Minibinder design against a fungal flavin reductase-like protein

A phenylalanine, one of an adjacent pair in a loop, marks the site studied here on a fungal flavin reductase-like domain-containing protein. The binder was a helical miniprotein of 92 residues. All structures and outcomes below were computed, and experiments might tell a different story.

Target sequence, possibly a single domain of the protein: MSSPFHRLLTFFSTRSPHPIPQTITLLDSLRGDLSLGLNFPISLFLALTRHLIFRNTGFFSLRIHVPSVQTSRVLLGGPGRFEIDEKRGYGLGELVGEVRRQGGGVAEVVEAVGCWGLVAARDGRVRGEEVRAYQRGEVMERVAERRRGRGDVLPFWRGGPISVDGHSWAVKKFFGVDVYKKDWKGE

Starting binder: MSREELEAKGAYIPPFIVAIIALVDPDARERLDELWNRAVAAARTGLPEKRKEVEENKDEIKAILKKFVNMSDDELDAILTFEIEKELERLA

Folding the sequences together gives this model.
Amino acid sequence: MSSPFHRLLTFFSTRSPHPIPQTITLLDSLRGDLSLGLNFPISLFLALTRHLIFRNTGFFSLRIHVPSVQTSRVLLGGPGRFEIDEKRGYGLGELVGEVRRQGGGVAEVVEAVGCWGLVAARDGRVRGEEVRAYQRGEVMERVAERRRGRGDVLPFWRGGPISVDGHSWAVKKFFGVDVYKKDWKGE
Amino acid sequence: MSREELEAKGAYIPPFIVAIIALVDPDARERLDELWNRAVAAARTGLPEKRKEVEENKDEIKAILKKFVNMSDDELDAILTFEIEKELERLA
């Protein structure tokens, strides 16, 4: 049985050409962060932080075995906690406002900000359907697919790259990651 | 060393130092992991004839670690012995 948090982590375990079942290497995490459209320094920082917190496969290993991660963490209160209109786009203030209006505390507000930062499109809006996917631990693949092409480039102040063309080329060359490709036809 | 001191050093060494070694000398990190797994596997058998193998792997781990941390052989041996015992309990 996997929790939404375990499903969220599983996104990273599939980010290598030859994945080890249910296991995340540091490089897998980096590839995953880059595929979400994040610049290299932020991607590396997040990958290192994730592995320092969740590593569980040996005293000298940074690898994460996903099923062995010990947490009861729900994502944004879990499905059904907040009434979310799946057809609506939410800006940051709108999402935080709904969480607060519906009784969310500081922890849920901080998490709503994080959800927005991860998922929101270039226009600063996250779809309600995507908030639901986040709660289920299923949102990251949607974000990665949206960011394979140039239709949704993260601006630098939201953690995106300074040079989109240079970044796209370098991460493909050195890490095998497809992000912000000029010729991507994400239908 | 006390249990509290062993816990503190064990919590310090693997998280931060392993990340540094992985970035600066990835072959060393991989070798440490290999030696650790061999030492734990040998210790897990419980066989007296495997005790020498455990110590040989621990000795090489200590030699590598001394390149990155300023700790004595006695301190490192105490930490590694404690951490192997913890790993055996986890695997039981």
């Amino acid at each position: 049985m996997s929790s939404p948090f375990h499903r969220l982590l599983t996104f990273f375990s599939t980010r290598s050409p030859h994945p080890i079942p249910q296991t995340i290497t540091l490089l897998d995490s980096l590839r995953g962060d880059l595929s979400l459209g994040l610049n290299f320094p932020i991607s590396l920082f997040l990958a290192l932080t994730r592995h320092l917190i969740f590593r569980n496969t040996g005293f000298f290993s940074l690898r994460i075995h996903v099923p062995s991660v010990q947490t009861s963490r729900v994502l944004l209160g879990g499905p059904g906690r907040f009434e979310i209109d799946e057809k609506r786009g939410y800006g940051l203030g709108e999402l935080v406002g709904e969480v607060r209006r519906q009784g969310g505390g500081v922890a849920e507000v901080v998490e709503a900000v994080g959800c927005w930062g991860l998922v929101a499109a270039r226009d600063g809006r996250v779809r309600g359907e995507e908030v639901r996917a986040y709660q289920r631990g299923e949102v990251m693949e949607r974000v990665a697919e949206r960011r394979r092409g140039r239709g949704d480039v993260l601006p630098f102040w939201r953690g995106g790259p300074i040079s989109v063309d240079g970044h796209s080329w370098a991460v493909k060359k050195f890490f095998g990651v497809d992000v912000y490709k000029k010729d991507w036809k994400g239908e | 060393m006390s249990r509290e001191e062993l816990e503190a050093k064990g919590a310090y060494i693997p998280p931060f130092i392993v990340a540094i070694i992985a970035l600066v000398d990835p072959d060393a990190r991989e070798r440490l992991d290999e030696l650790w797994n061999r030492a734990v596997a040998a210790a897990r058998t419980g066989l007296p004839e495997k005790r020498k193998e455990v110590e040989e792997n621990k000795d090489e781990i200590k030699a590598i670690l001394k390149k990155f941390v300023n700790m004595s052989d006695d301190e490192l041996d105490a930490i590694l012995t404690f951490e192997i015992e913890k790993e055996l309990e986890r695997l039981a």

That phenylalanine was the target's Phe60. In the starting model it was surrounded by the binder's Val18, Leu32, Trp36, Ile61, Leu65 and Leu80, while its neighbour Phe59 met the binder's Pro14, Trp36 and Glu83. A script chose the swaps, all in the binder, and each round was judged against the current lead, initially the starting design.

Round 1. L65N replaced a helix 3 leucine that rested against the target's Phe60. The swap was predicted to destabilize the complex severely. No reliable binding pose emerged, probably because a polar amide is a poor partner for a phenyl ring in greasy surroundings.

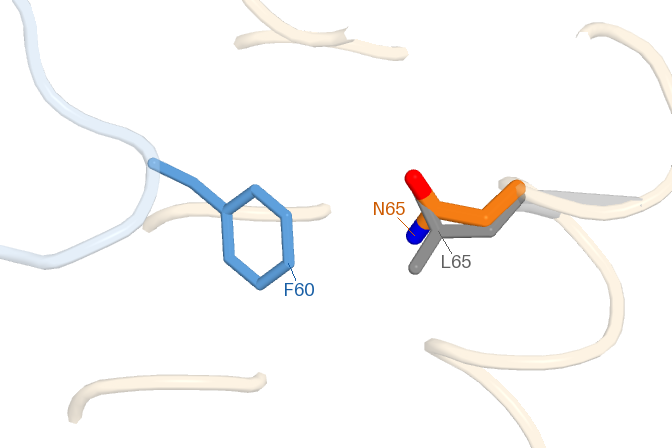
L65N near the target's Phe60, with the variant overlaid on the earlier design's pose and the old side chain in gray, the new one in orange and target residues in blue. These views use one predicted model apiece and draw its polar contacts as dashes; the text follows the consensus of the predictions, so the two can differ.

Round 2. E83I changed a helix 4 glutamate that lay against the target's Phe59. This was predicted to be very harmful, and the model could not place the binder with confidence. Isoleucine might seem a natural neighbour for an aromatic ring, but the position may need a longer, unbranched side chain with a polar tip.

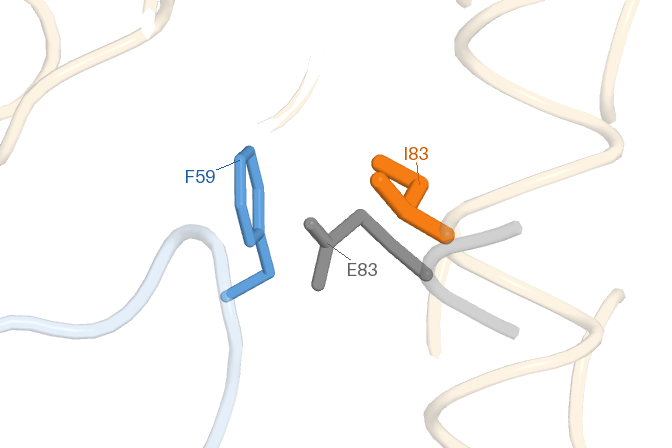
E83I beside the target's Phe59.

Round 3. V18A+D33A+L80F altered a valine touching the target's Phe60 and Leu62, an aspartate grazing Phe60 and Ser61, and a leucine against Phe60. Together they were predicted to destabilize the complex greatly. The pose became uncertain. Shrinking one wall of the pocket around Phe60 while enlarging another may have spoiled the fit, though no single swap could be blamed.

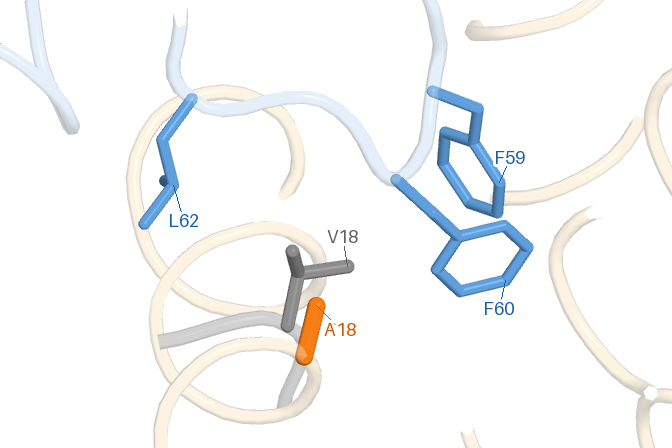
V18A with the target's Phe59, Phe60 and Leu62.

Round 4. R29N shortened a helix 2 arginine that was hydrogen-bonded to the backbone of the target's Phe60. The swap was predicted to stabilize the complex, and the variant became the current lead. Asn29 kept the backbone bond, and the binder's Asp33 gained a salt bridge to the target's Arg63. Removing a long, positive side chain plausibly let Arg63 approach the aspartate.

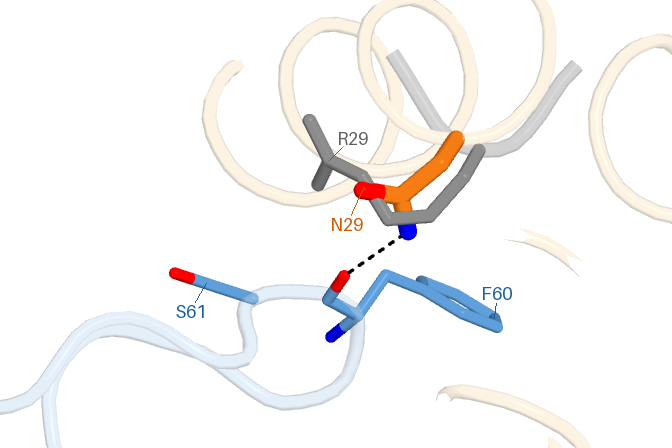
R29N near the target's Phe60 and Ser61.

Round 5. A19P exchanged a helix 1 alanine in contact with the target's Leu62. The prediction was that this would be harmful. Pro19 touched both Leu52 and Leu62, but the bridge from the binder's Asp33 to Arg63 disappeared. Proline lacks the backbone NH that a helix relies on, so it may have shifted the binder enough to outweigh the added contact.

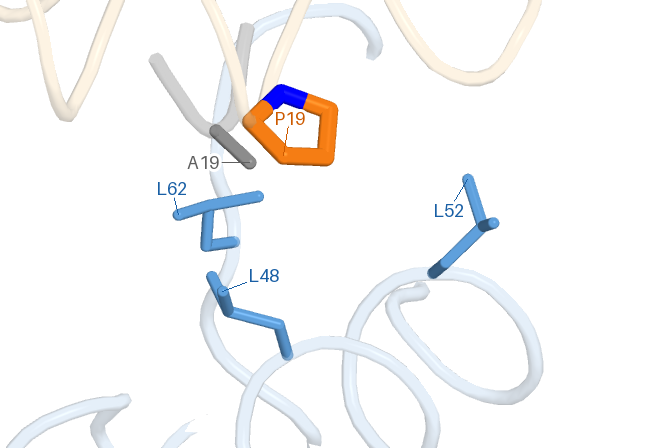
A19P among the target's Leu48, Leu52 and Leu62.

Round 6. D33L replaced the aspartate paired with the target's Arg63. A large destabilization was predicted, with no dependable pose. Leucine cannot form a salt bridge, and it probably left the arginine facing a greasy surface where an opposite charge had been.

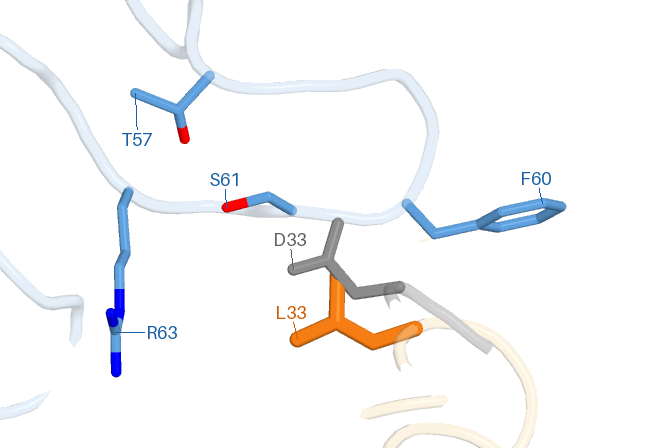
D33L with the target's Thr57, Phe60, Ser61 and Arg63.

Round 7. P14S+P15N+E83Q changed two helix 1 prolines and the glutamate against the target's Phe59. In the current lead, Pro14 had no consistent target contact and Pro15 only brushed Leu52 and Arg55. The combination was predicted to be helpful and was carried forward with R29N as the new lead. Ser14 hydrogen-bonded to Arg55, including through its own backbone, and both touched Phe59 and bonded to that residue's backbone. Asn15 also bonded to Arg55, while Gln83 stayed against Phe59. Trading prolines for small polar residues probably supplied partners the loop had lacked, although the swaps were not tested separately.

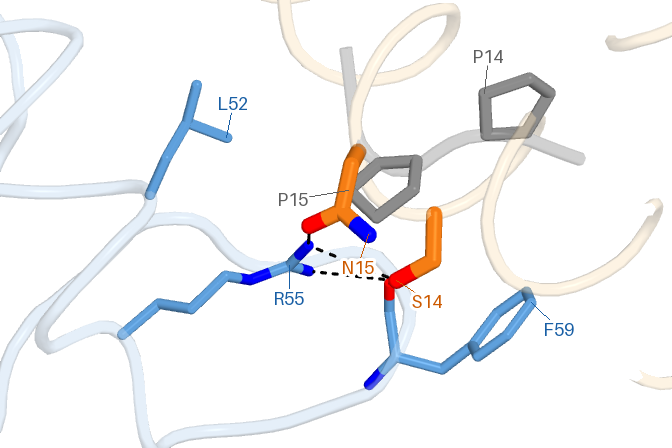
P14S+P15N near the target's Leu52, Arg55 and Phe59, with the old binder overlaid on the new pose.

Round 8. N15I+D33K+L80V replaced the asparagine bonded to the target's Arg55, the aspartate paired with Arg63 and a leucine touching Phe60. The set was predicted to be strongly harmful, and no convincing pose was found. Lysine could repel Arg63, isoleucine has no side-chain group to bond with Arg55, and valine has less reach than leucine. Any of these might have contributed.

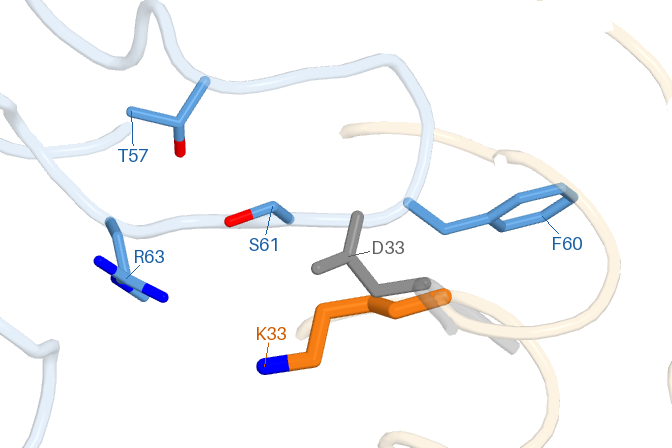
D33K with the target's Thr57, Phe60, Ser61 and Arg63.

Round 9. L65G removed the leucine side chain lying against the target's Phe60. This was predicted to destabilize the complex. Gly65 made no lasting target contact, and the binder lost Asn15's bond to Arg55 and part of Ser14's bonding to Arg55 and Phe59. A gap beside Phe60, or a more flexible helix 3, may have loosened the loop's seating. As in round 1, the position seemed to need a hydrophobic side chain.

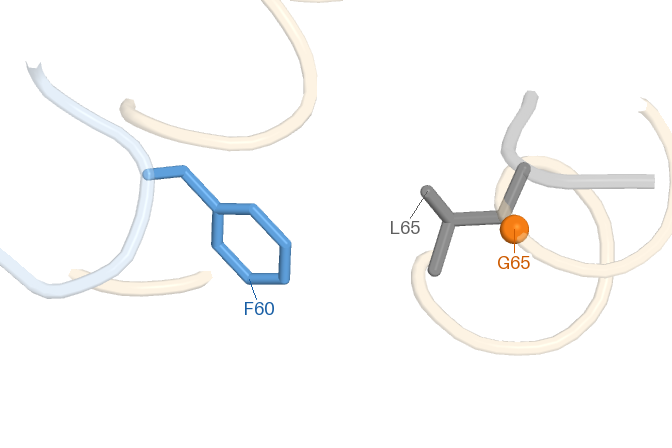
L65G beside the target's Phe60.

Round 10. L23F enlarged a helix 1 leucine that touched the target's Leu48. The model predicted a harmful effect. Phe23 met Phe40 and Leu44 in place of Leu48, suggesting that the ring did not fit the leucine's spot and found a less useful one.

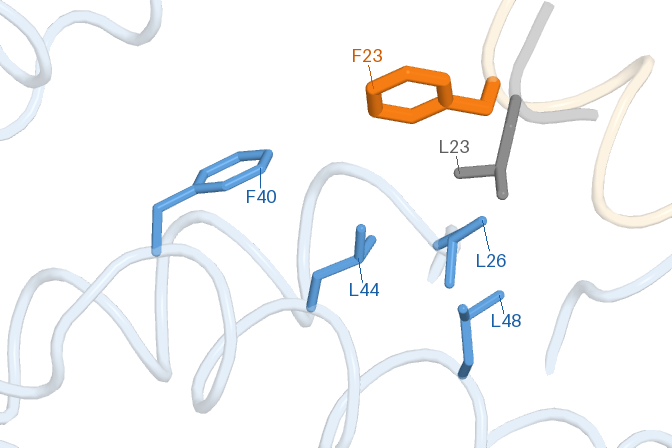
L23F among the target's Leu26, Phe40, Leu44 and Leu48.

Round 11. V18N+L23G+L32Y changed the valine against the target's Phe60 and Leu62, the leucine against Leu48 and a helix 2 leucine against Phe60. These swaps were predicted to destabilize the complex badly, leaving its arrangement unresolved. Hydrophobic contacts were probably disturbed by polarity, lost bulk and added bulk at once, and the effects could not be separated.

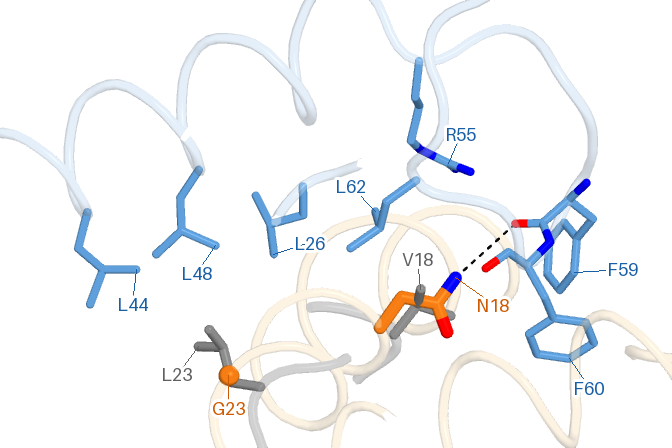
V18N+L23G with the target's Leu26, Leu44, Leu48, Arg55, Phe59, Phe60 and Leu62.

Round 12. N15D put a negative charge on the residue hydrogen-bonded to the target's Arg55. It was predicted to be harmful. Asp15 did form a salt bridge with Arg55, but the one between the binder's Asp33 and Arg63 was lost. The new pairing may have pulled the loop away from the old one, a reminder that a local gain can carry a cost elsewhere.

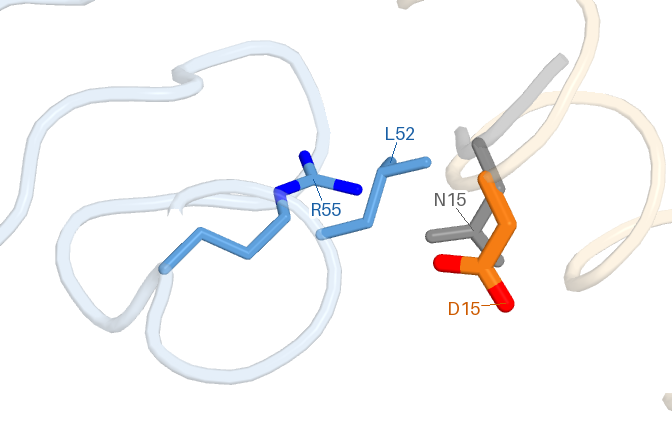
N15D near the target's Leu52 and Arg55.

Round 13. I13Y+N29W+L32M replaced an isoleucine touching the target's Phe59, the asparagine bonded to the Phe60 backbone and a leucine against Phe60. The predicted result was a heavily destabilized complex, without a trustworthy pose. The large new rings may have crowded the loop, but the individual contributions remained unknown.

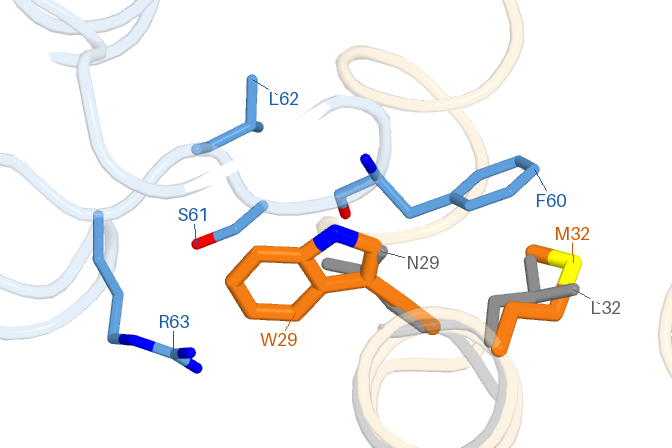
N29W+L32M near the target's Phe60, Ser61, Leu62 and Arg63, with the variant overlaid on the earlier design's pose.

Round 14. N29W+W36F+L65S changed that same asparagine, the tryptophan spanning the target's Phe59 and Phe60, and the helix 3 leucine against Phe60. The trio was predicted to do great harm, and the binder had no well-defined placement. Losing Leu65 had been unfavorable alone in rounds 1 and 9, so this result said little about Trp36 itself.

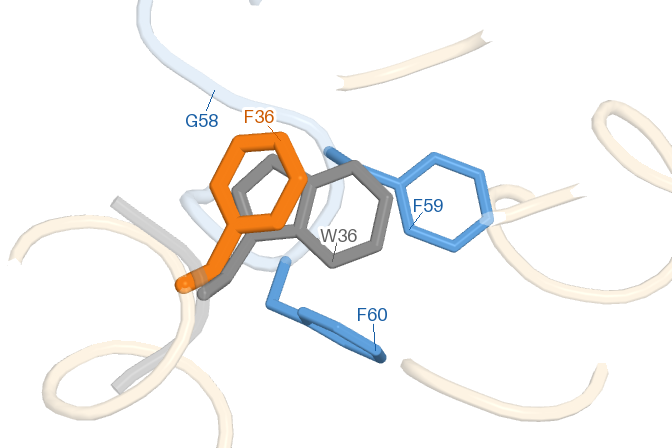
W36F with the target's Gly58, Phe59 and Phe60.

Round 15. K66S shortened a helix 3 lysine that had no regular contact with the target. The swap was predicted to be harmless, with no clear benefit, and the current lead stayed. Ser66 made no regular contact either, which probably explained the indifference.

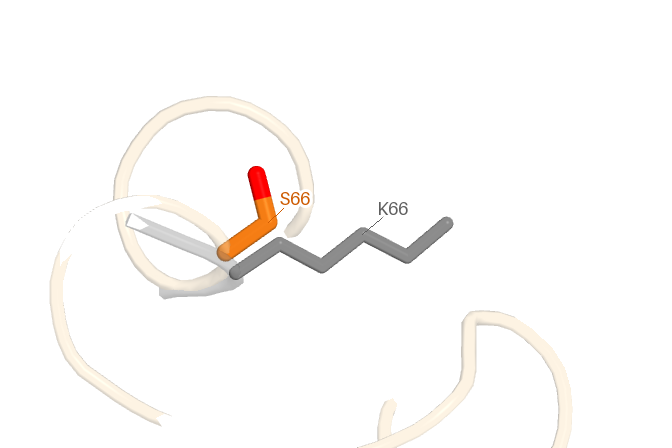
K66S, with no target residue close enough to be drawn.

Round 16. G10A+S14Y+D33E altered a glycine skimming the target's Phe59, the serine bonded to Arg55 and Phe59, and the aspartate paired with Arg63. In combination they were predicted to destabilize the complex. Ala10 still only skimmed Phe59, and Glu33 kept the salt bridge while also touching Ser61. Tyr14 leaned on Arg55 and Phe59 but retained only the hydrogen bond from its own backbone, and Asn15 lost its bond to Arg55. The thinner polar network was a likely cause, though S14Y was not tested alone.

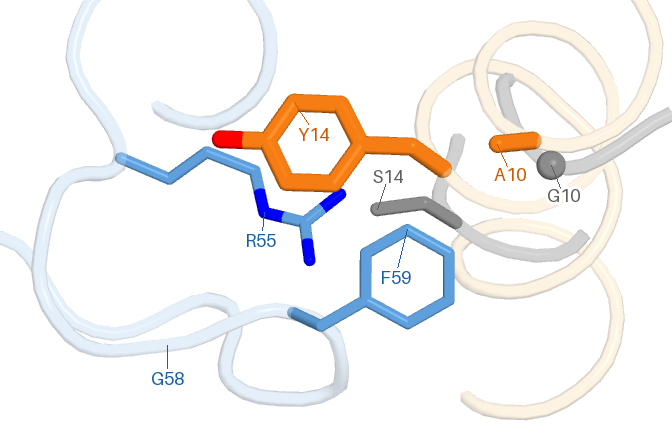
S14Y+G10A near the target's Arg55, Gly58 and Phe59.

Round 17. L32H replaced the helix 2 leucine against the target's Phe60. This single swap was predicted to be very harmful. His32 still touched Phe60, and the binder's Leu23 picked up contact with the target's Leu26, but Asn29 lost its bond to the Phe60 backbone. A polar, rigid ring probably suited the pocket poorly and nudged the loop out of position.

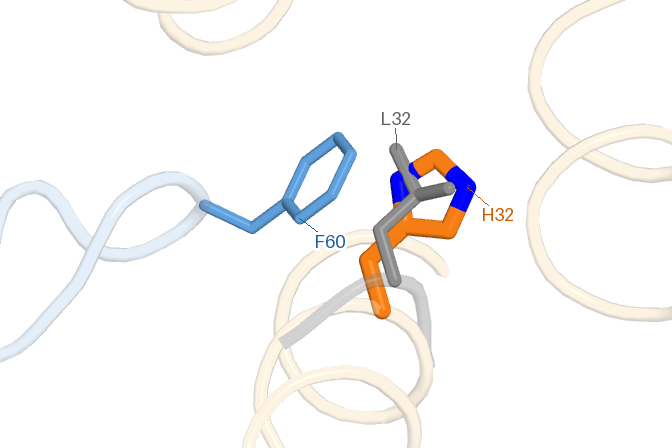
L32H beside the target's Phe60.

Round 18. I13M+S14K+L32F changed the isoleucine on the target's Phe59, the serine bonded to Arg55 and Phe59, and the leucine on Phe60. Prediction pointed to a sharply destabilized complex, and no credible pose remained. A lysine near Arg55 and a bulkier residue beside Phe60 were both plausible causes, but neither was isolated.

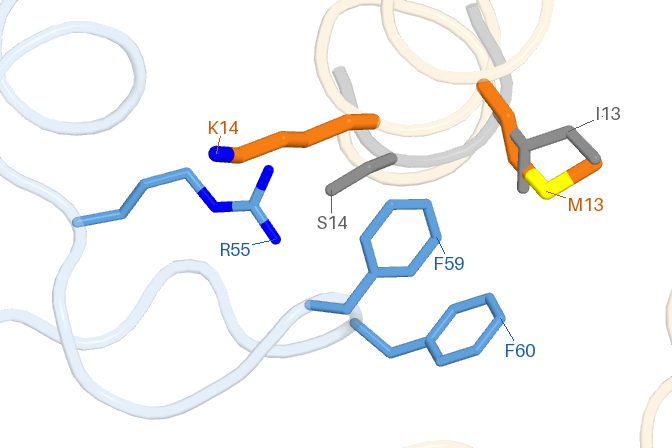
S14K+I13M with the target's Arg55, Phe59 and Phe60.

The best design overall came from round 7 and carried P14S+P15N+R29N+E83Q. It was predicted to form a far more stable complex than the starting design, with a confidently modelled interface.

Final binder: MSREELEAKGAYISNFIVAIIALVDPDANERLDELWNRAVAAARTGLPEKRKEVEENKDEIKAILKKFVNMSDDELDAILTFQIEKELERLA

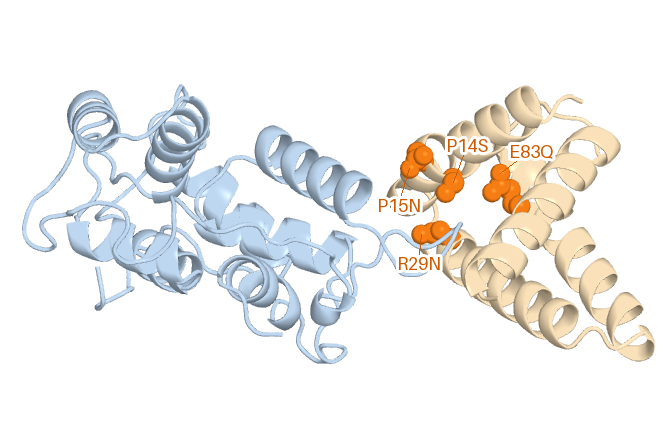
The whole final complex, with the target in pale blue, the binder in pale orange and side chains that differ from the start as orange spheres.

The predictions favored a binder that enclosed the target's Phe60 in a hydrophobic pocket built from Val18, Leu32, Trp36, Ile61, Leu65 and Leu80. The evidence was most direct for leucine at 32 and 65, since the others were changed only in groups or, for Ile61, never. Ile13, Trp36 and Gln83 covered the target's Phe59, with the long, polar-tipped residue at 83 apparently preferable to isoleucine. The binder's Leu23 suited the target's Leu48 better than phenylalanine did.

Around that core, the models favored compact polar side chains on the binder: Ser14 and neutral Asn15 toward the target's Arg55, Asn29 toward the Phe60 backbone, and an acidic residue at 33 toward Arg63. They argued against polar groups or gaps in the Phe60 pocket, proline at 19, and loss of the negative charge at 33. Extra contacts were not expected to help when they came at the expense of the loop's hydrogen bonds or the Arg63 salt bridge.